Biochemist: The target is a bacterial DUF2188 domain-containing protein.

Target sequence: MASREQNEHKFTHWVTLPGGGRRYWLEISGRHGWYARYVKEVDATEQTTRFCQEIYNPSGELVEVHEKFPTDKGHRKVR

Starting minibinder: QSVDDVLDEFAARAESPAKRRVYRAIKRYAKENGIDISAKKLRLFLEVAKDQPPKVLFRTFKYLFGVGQ

None of these binders has been made or tested, so all structures and outcomes are predictions.

Is the mutant with R59E, G66P and Q69F expected to keep, gain or lose binding?

Structural biologist: It is likely to lose a great deal, and no reliable complex emerges. Binder Arg59, on helix 4, forms a salt bridge with target Glu64, which a glutamate would probably repel. Proline may also disturb the binder's tail, where Gly66 hydrogen-bonds through its backbone to target Arg31. Binder Gln69 has little contact to lose.

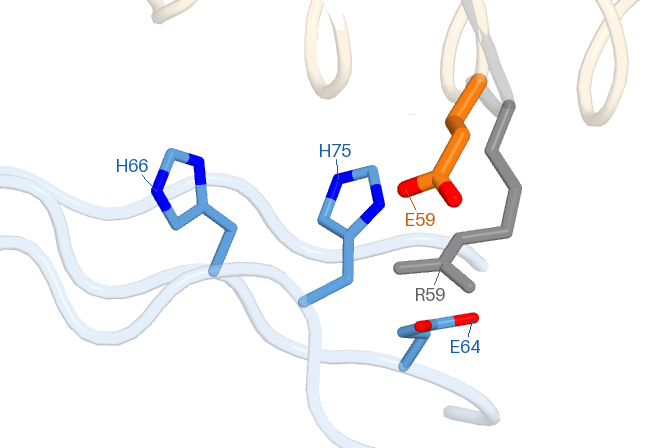
R59E near target Glu64, His66 and His75, with the old side chain gray, the new one orange and target residues blue. In every panel, a dashed line is a polar contact in that particular model; some don't hold up in repeat predictions, and the text doesn't count them.

Biochemist: Would you expect K41E, A49K and V67I to help engagement?

Structural biologist: No, they should hinder it severely. On binder helix 3, Lys41 hydrogen-bonds to the backbone of target Ser29, and Ala49 rests against target Tyr38; binder Val67 only grazes the target. Either new charge could be responsible, but the mutant's placement is too uncertain to tell.

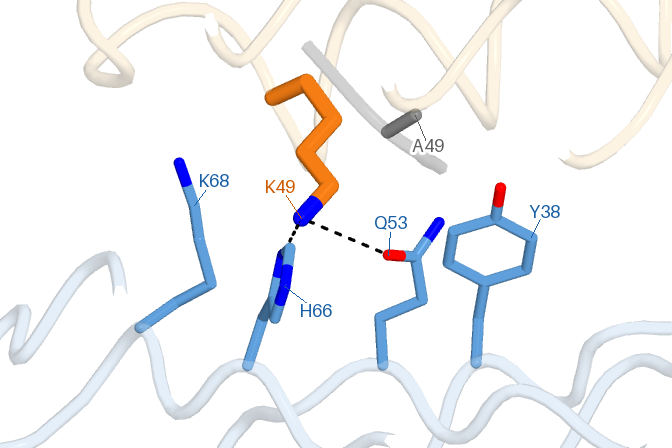
A49K beside target Tyr38 and Gln53.

Biochemist: Is L64P harmful or helpful?

Structural biologist: Very harmful, by prediction. Leu64, on binder helix 4, nestles against target Gly30, Trp34, Tyr35 and Ala36 and shares a backbone hydrogen bond with target Arg31. Proline probably distorts the helix, spoiling both kinds of contact.

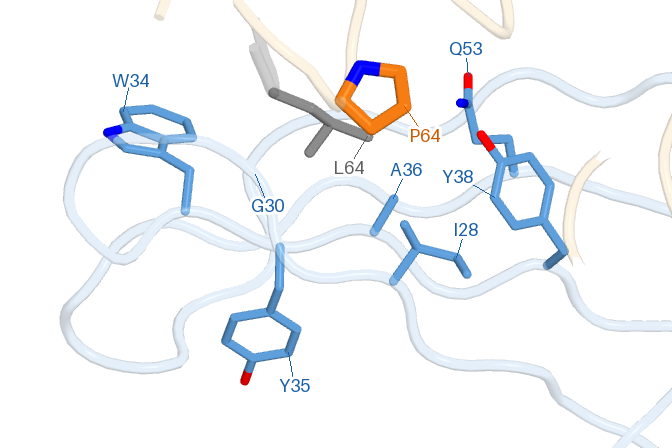
L64P among target Gly30, Trp34, Tyr35 and Ala36.

Biochemist: Are F45I, A49I and D51Y likely to strengthen binding?

Structural biologist: No, they are predicted to weaken it sharply. Along binder helix 3, Phe45 meets target Ile28, Ala49 meets target Tyr38, and the backbone of Asp51 bonds to target Lys68. Branched isoleucines may fit this face poorly, though no single edit can be blamed.

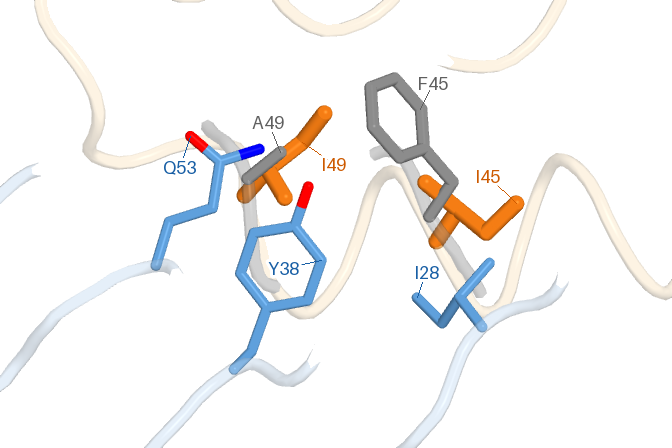
F45I and A49I facing target Ile28 and Tyr38.

Biochemist: Briefly, how do A49W and L64E change binding?

Structural biologist: They badly erode predicted binding, leaving no dependable arrangement. Tryptophan may be too large for the alanine's place against target Tyr38, while glutamate brings a charge to the patch that binder Leu64 covers.

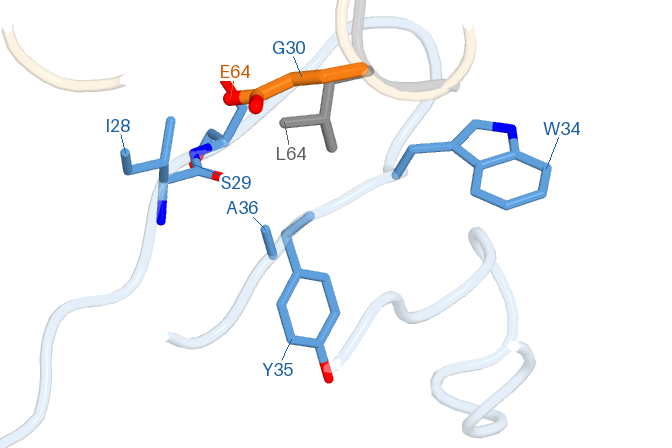
L64E, laid onto the earlier design's pose, near target Trp34, Tyr35 and Ala36.

Biochemist: Should the mutant with E47W and T60L keep, gain or lose binding?

Structural biologist: A large loss is expected. Thr60, on binder helix 4, touches target Gln53 and Ile55 and hydrogen-bonds to the glutamine, which leucine's side chain cannot do. Binder Glu47 only brushes target Lys10, but a tryptophan there could also contribute.

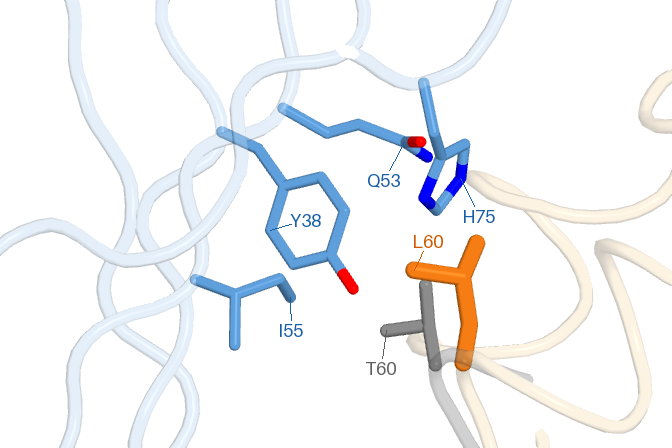
T60L beside target Gln53 and Ile55.

Biochemist: Would V48F, R59N and G66D help the binder engage?

Structural biologist: No, I would expect them to hinder it greatly. Val48, on binder helix 3, fits among target Lys10, Leu26 and Tyr38, where phenylalanine may be crowded. The other edits remove the charge that pairs with target Glu64 and a flexible glycine beside target Arg31.

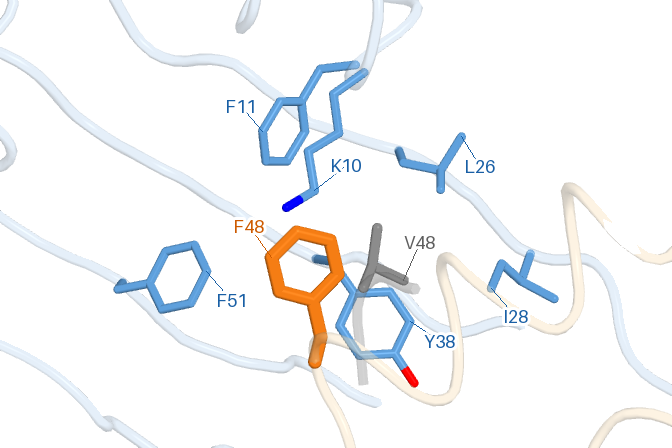
V48F among target Lys10, Leu26 and Tyr38.

Biochemist: Is L64F harmful or helpful?

Structural biologist: Very harmful, apparently: the prediction finds no convincing complex. Phenylalanine is hydrophobic too, so I infer that the site beside target Trp34, Tyr35 and Ala36 depends on leucine's size and shape.

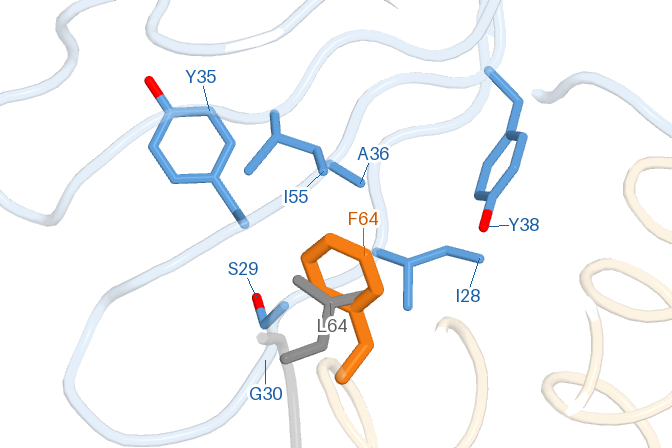
L64F near target Gly30, Tyr35 and Ala36.

Biochemist: Is D51E likely to strengthen binding?

Structural biologist: Yes, that is the prediction. At the end of binder helix 3, Glu51 keeps the backbone bond to target Lys68 and now lies against target Phe51, presumably thanks to its extra methylene. Binder Val48 also gains target Phe11, although binder Gly66 loses its bond to target Arg31. This mutant becomes the running best.

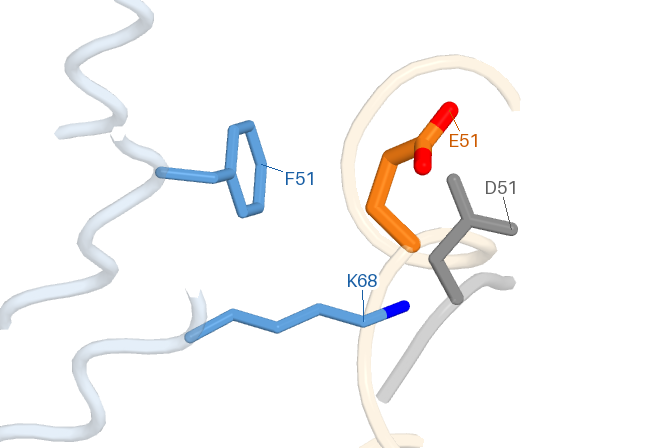
D51E beside target Phe51 and Lys68.

Biochemist: How do R24Q, Q52L and Y63R change binding?

Structural biologist: They boost modelled binding, and all three join D51E in the running best. In the binder's loop, Leu52 keeps glutamine's contacts with target Gln53 and His66, minus the hydrogen bond to the histidine. On helix 4, binder Arg63 stays against target Trp34, gives up target Ile55, and turns tyrosine's hydrogen bond with target Glu64 into a salt bridge. Binder Gly66 regains its bond, while position 24, on helix 2, makes no lasting contact. The credit cannot be divided.

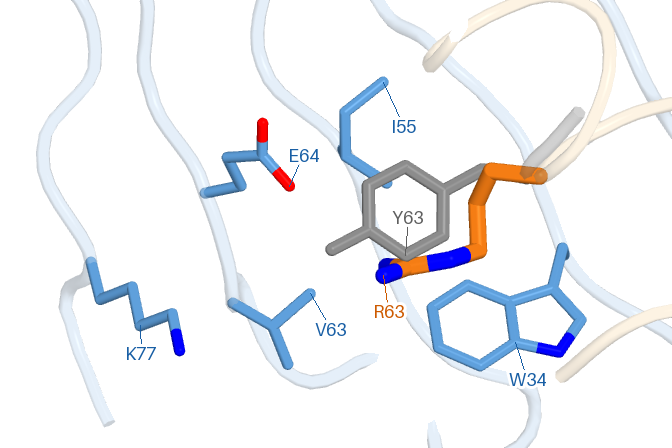
Y63R near target Trp34, Ile55 and Glu64.

Biochemist: With L44W, R59G and L64D, is binding kept, gained or lost?

Structural biologist: Much of it is expected to go. Aspartate puts a charge in binder Leu64's hydrophobic site, and glycine removes binder Arg59's links to target Glu64 and His75. On helix 3, tryptophan may overfill the leucine's place against target Leu26.

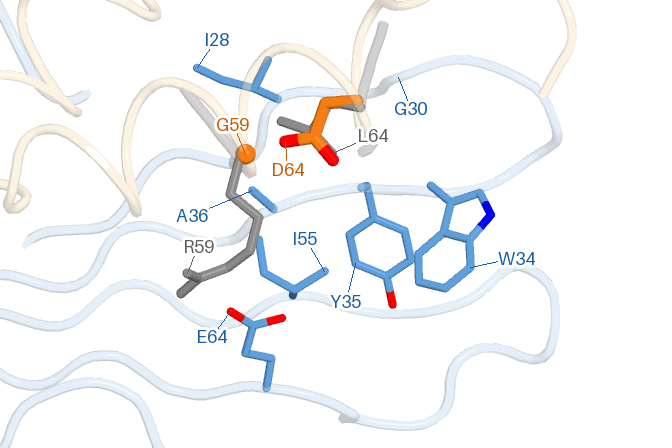
L64D and R59G, laid onto the earlier design's pose, near target Trp34, Ala36 and Glu64.

Biochemist: Would you expect F45A to help engagement?

Structural biologist: No, it should hinder it severely, with no settled complex predicted. Alanine lacks the ring that binder Phe45 lays against target Ile28, suggesting that this contact is an anchor.

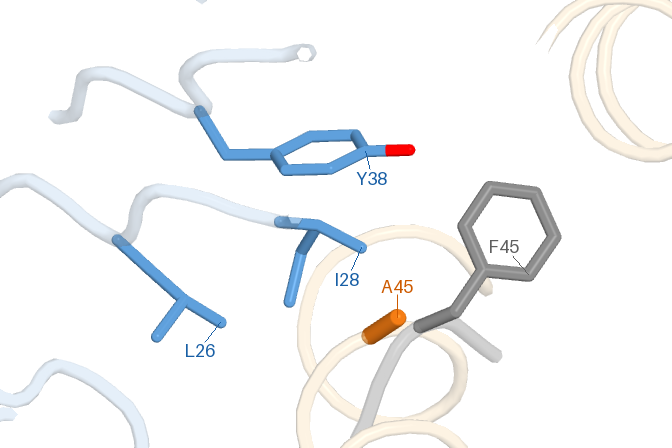
F45A near target Leu26, Ile28 and Tyr38.

Biochemist: Are L7F, R13K and K41N harmful or helpful?

Structural biologist: Harmful, according to the prediction. Binder Lys41 hydrogen-bonds to target Ser29, whereas the shorter asparagine holds no steady contact. That seems the likeliest cause, though the other two edits, on helix 1 and outside the interface, could affect the fold.

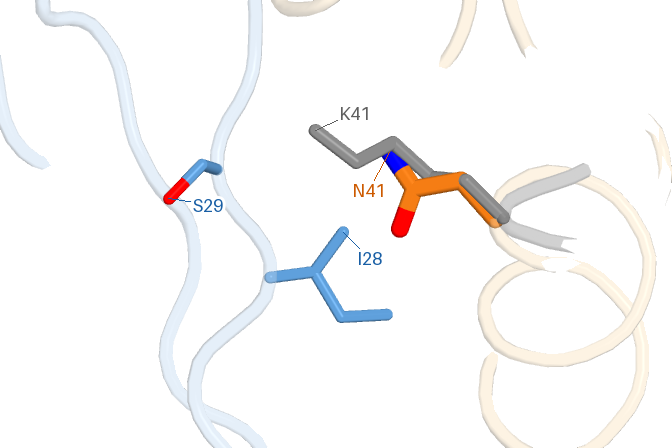
K41N near target Ile28 and Ser29.

Biochemist: Are K41G and L44Y likely to strengthen binding?

Structural biologist: No, predicted binding falls steeply. Glycine removes the side chain that reaches target Ser29 and may loosen helix 3. Tyrosine, like the earlier tryptophan, may be too bulky beside target Leu26, but neither appears alone.

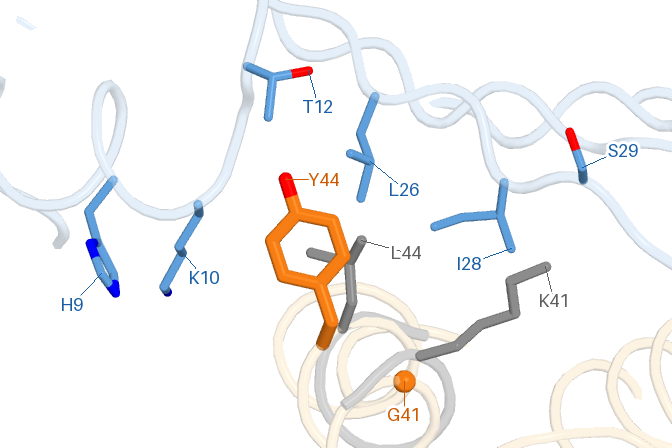
L44Y and K41G facing target Leu26, Ile28 and Ser29.

Biochemist: What does E51T do to binding?

Structural biologist: It greatly erodes computed binding. Threonine touches target Lys68 and keeps the backbone bond, but loses the salt bridge that glutamate makes to it in the running best, along with the contact to target Phe51. Since aspartate also trails glutamate, reach probably matters alongside charge.

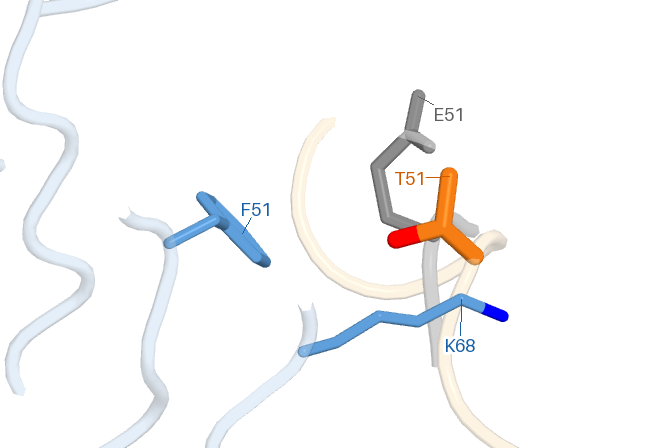
E51T beside target Phe51 and Lys68.

Biochemist: Is the mutant with L44K and G68E expected to keep, gain or lose binding?

Structural biologist: It is expected to gain, and both edits enter the running best. Binder Lys44 retains leucine's contact with target Leu26, adds target Ile28, and hydrogen-bonds to the backbone of target His9. Its slender hydrocarbon stem and polar tip plausibly explain this, although Glu68, in the binder's tail, could contribute without a steady contact.

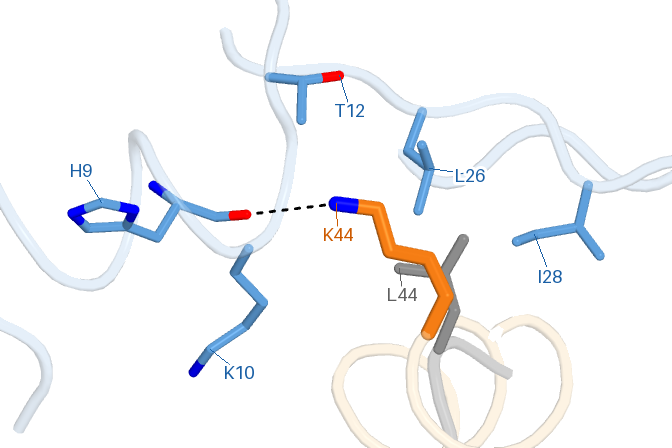
L44K among target His9, Leu26 and Ile28.

Biochemist: Would K41M, V56T and F65Y help the binder engage?

Structural biologist: No, they are predicted to hinder it. On binder helix 4, Thr56 adds a hydrogen bond to target His66, and Tyr65 trades contact with target Ile28 for target Ser29, bonding to its backbone. But binder Met41 loses lysine's bonds to that serine, which may outweigh the additions.

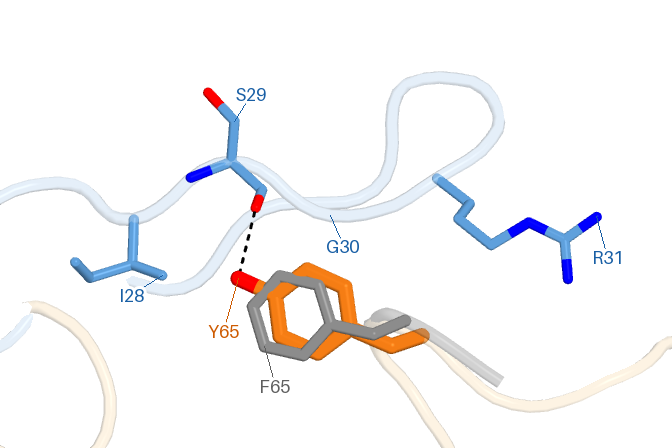
F65Y beside target Ile28, Ser29 and Gly30.

Biochemist: Are E51H, L52F and Q69V harmful or helpful?

Structural biologist: Harmful, as modelled. Binder Phe52 spreads onto target Tyr38, Cys52 and Lys68, and binder His51 bonds to target Lys10. However, the salt bridges from binder positions 51 and 59 disappear, as do binder Thr60's packing against target Gln53 and the tail's contact with target His32. Perhaps the new rings shift helix 4.

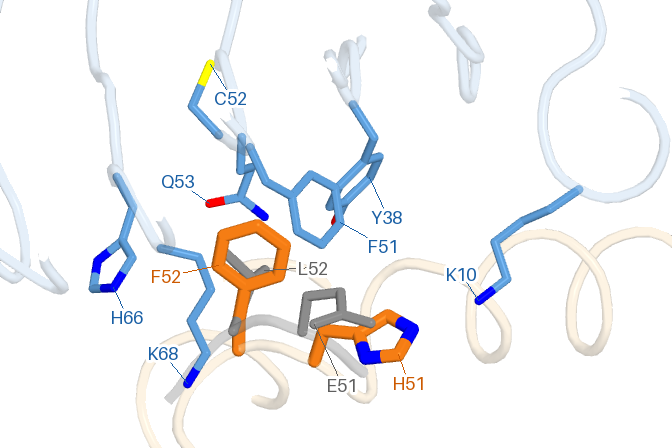
L52F and E51H near target Lys10, Tyr38, Phe51 and Lys68.

Biochemist: Which design is best overall?

Structural biologist: The one carrying R24Q, L44K, D51E, Q52L, Y63R and G68E. It is predicted to bind far better than the start, with a confidently modelled interface.

Its sequence: QSVDDVLDEFAARAESPAKRRVYQAIKRYAKENGIDISAKKLRKFLEVAKELPPKVLFRTFKRLFGVEQ

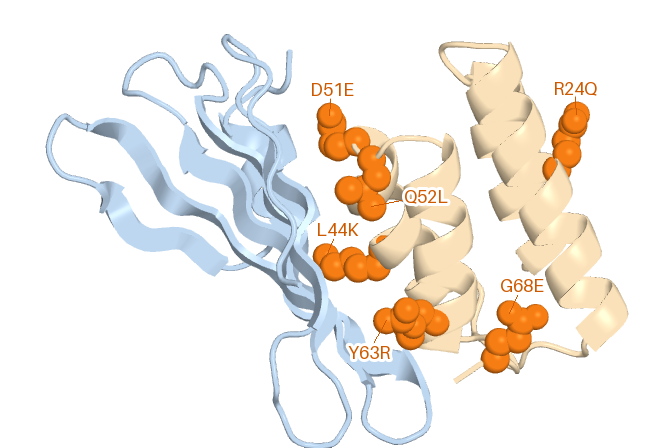
The final complex, with the target pale blue, the binder pale orange and side chains that differ from the start as orange spheres.

Biochemist: What does this target want from a binder?

Structural biologist: The predictions favor closely fitted hydrophobic side chains on binder helices 3 and 4: Phe45 against target Ile28, Val48 and Ala49 against target Tyr38, and Leu64 against target Trp34 through Ala36. Around them, they favor long charged residues: binder Lys41 reaching target Ser29, Lys44 reaching target His9, Glu51 spanning target Phe51 and Lys68, and Arg59 pairing with target Glu64. Binder Thr60 bonds to target Gln53, while binder Leu52 and Arg63 add packing, though the latter's salt bridge is absent from the final model.

Single edits argue most clearly against proline or phenylalanine at binder position 64, alanine at 45 and threonine at 51. Combined edits suggest, less firmly, avoiding acids at 64, aromatic rings at 44 and 48, larger residues at 49, and the loss of Lys41, Arg59 or Thr60.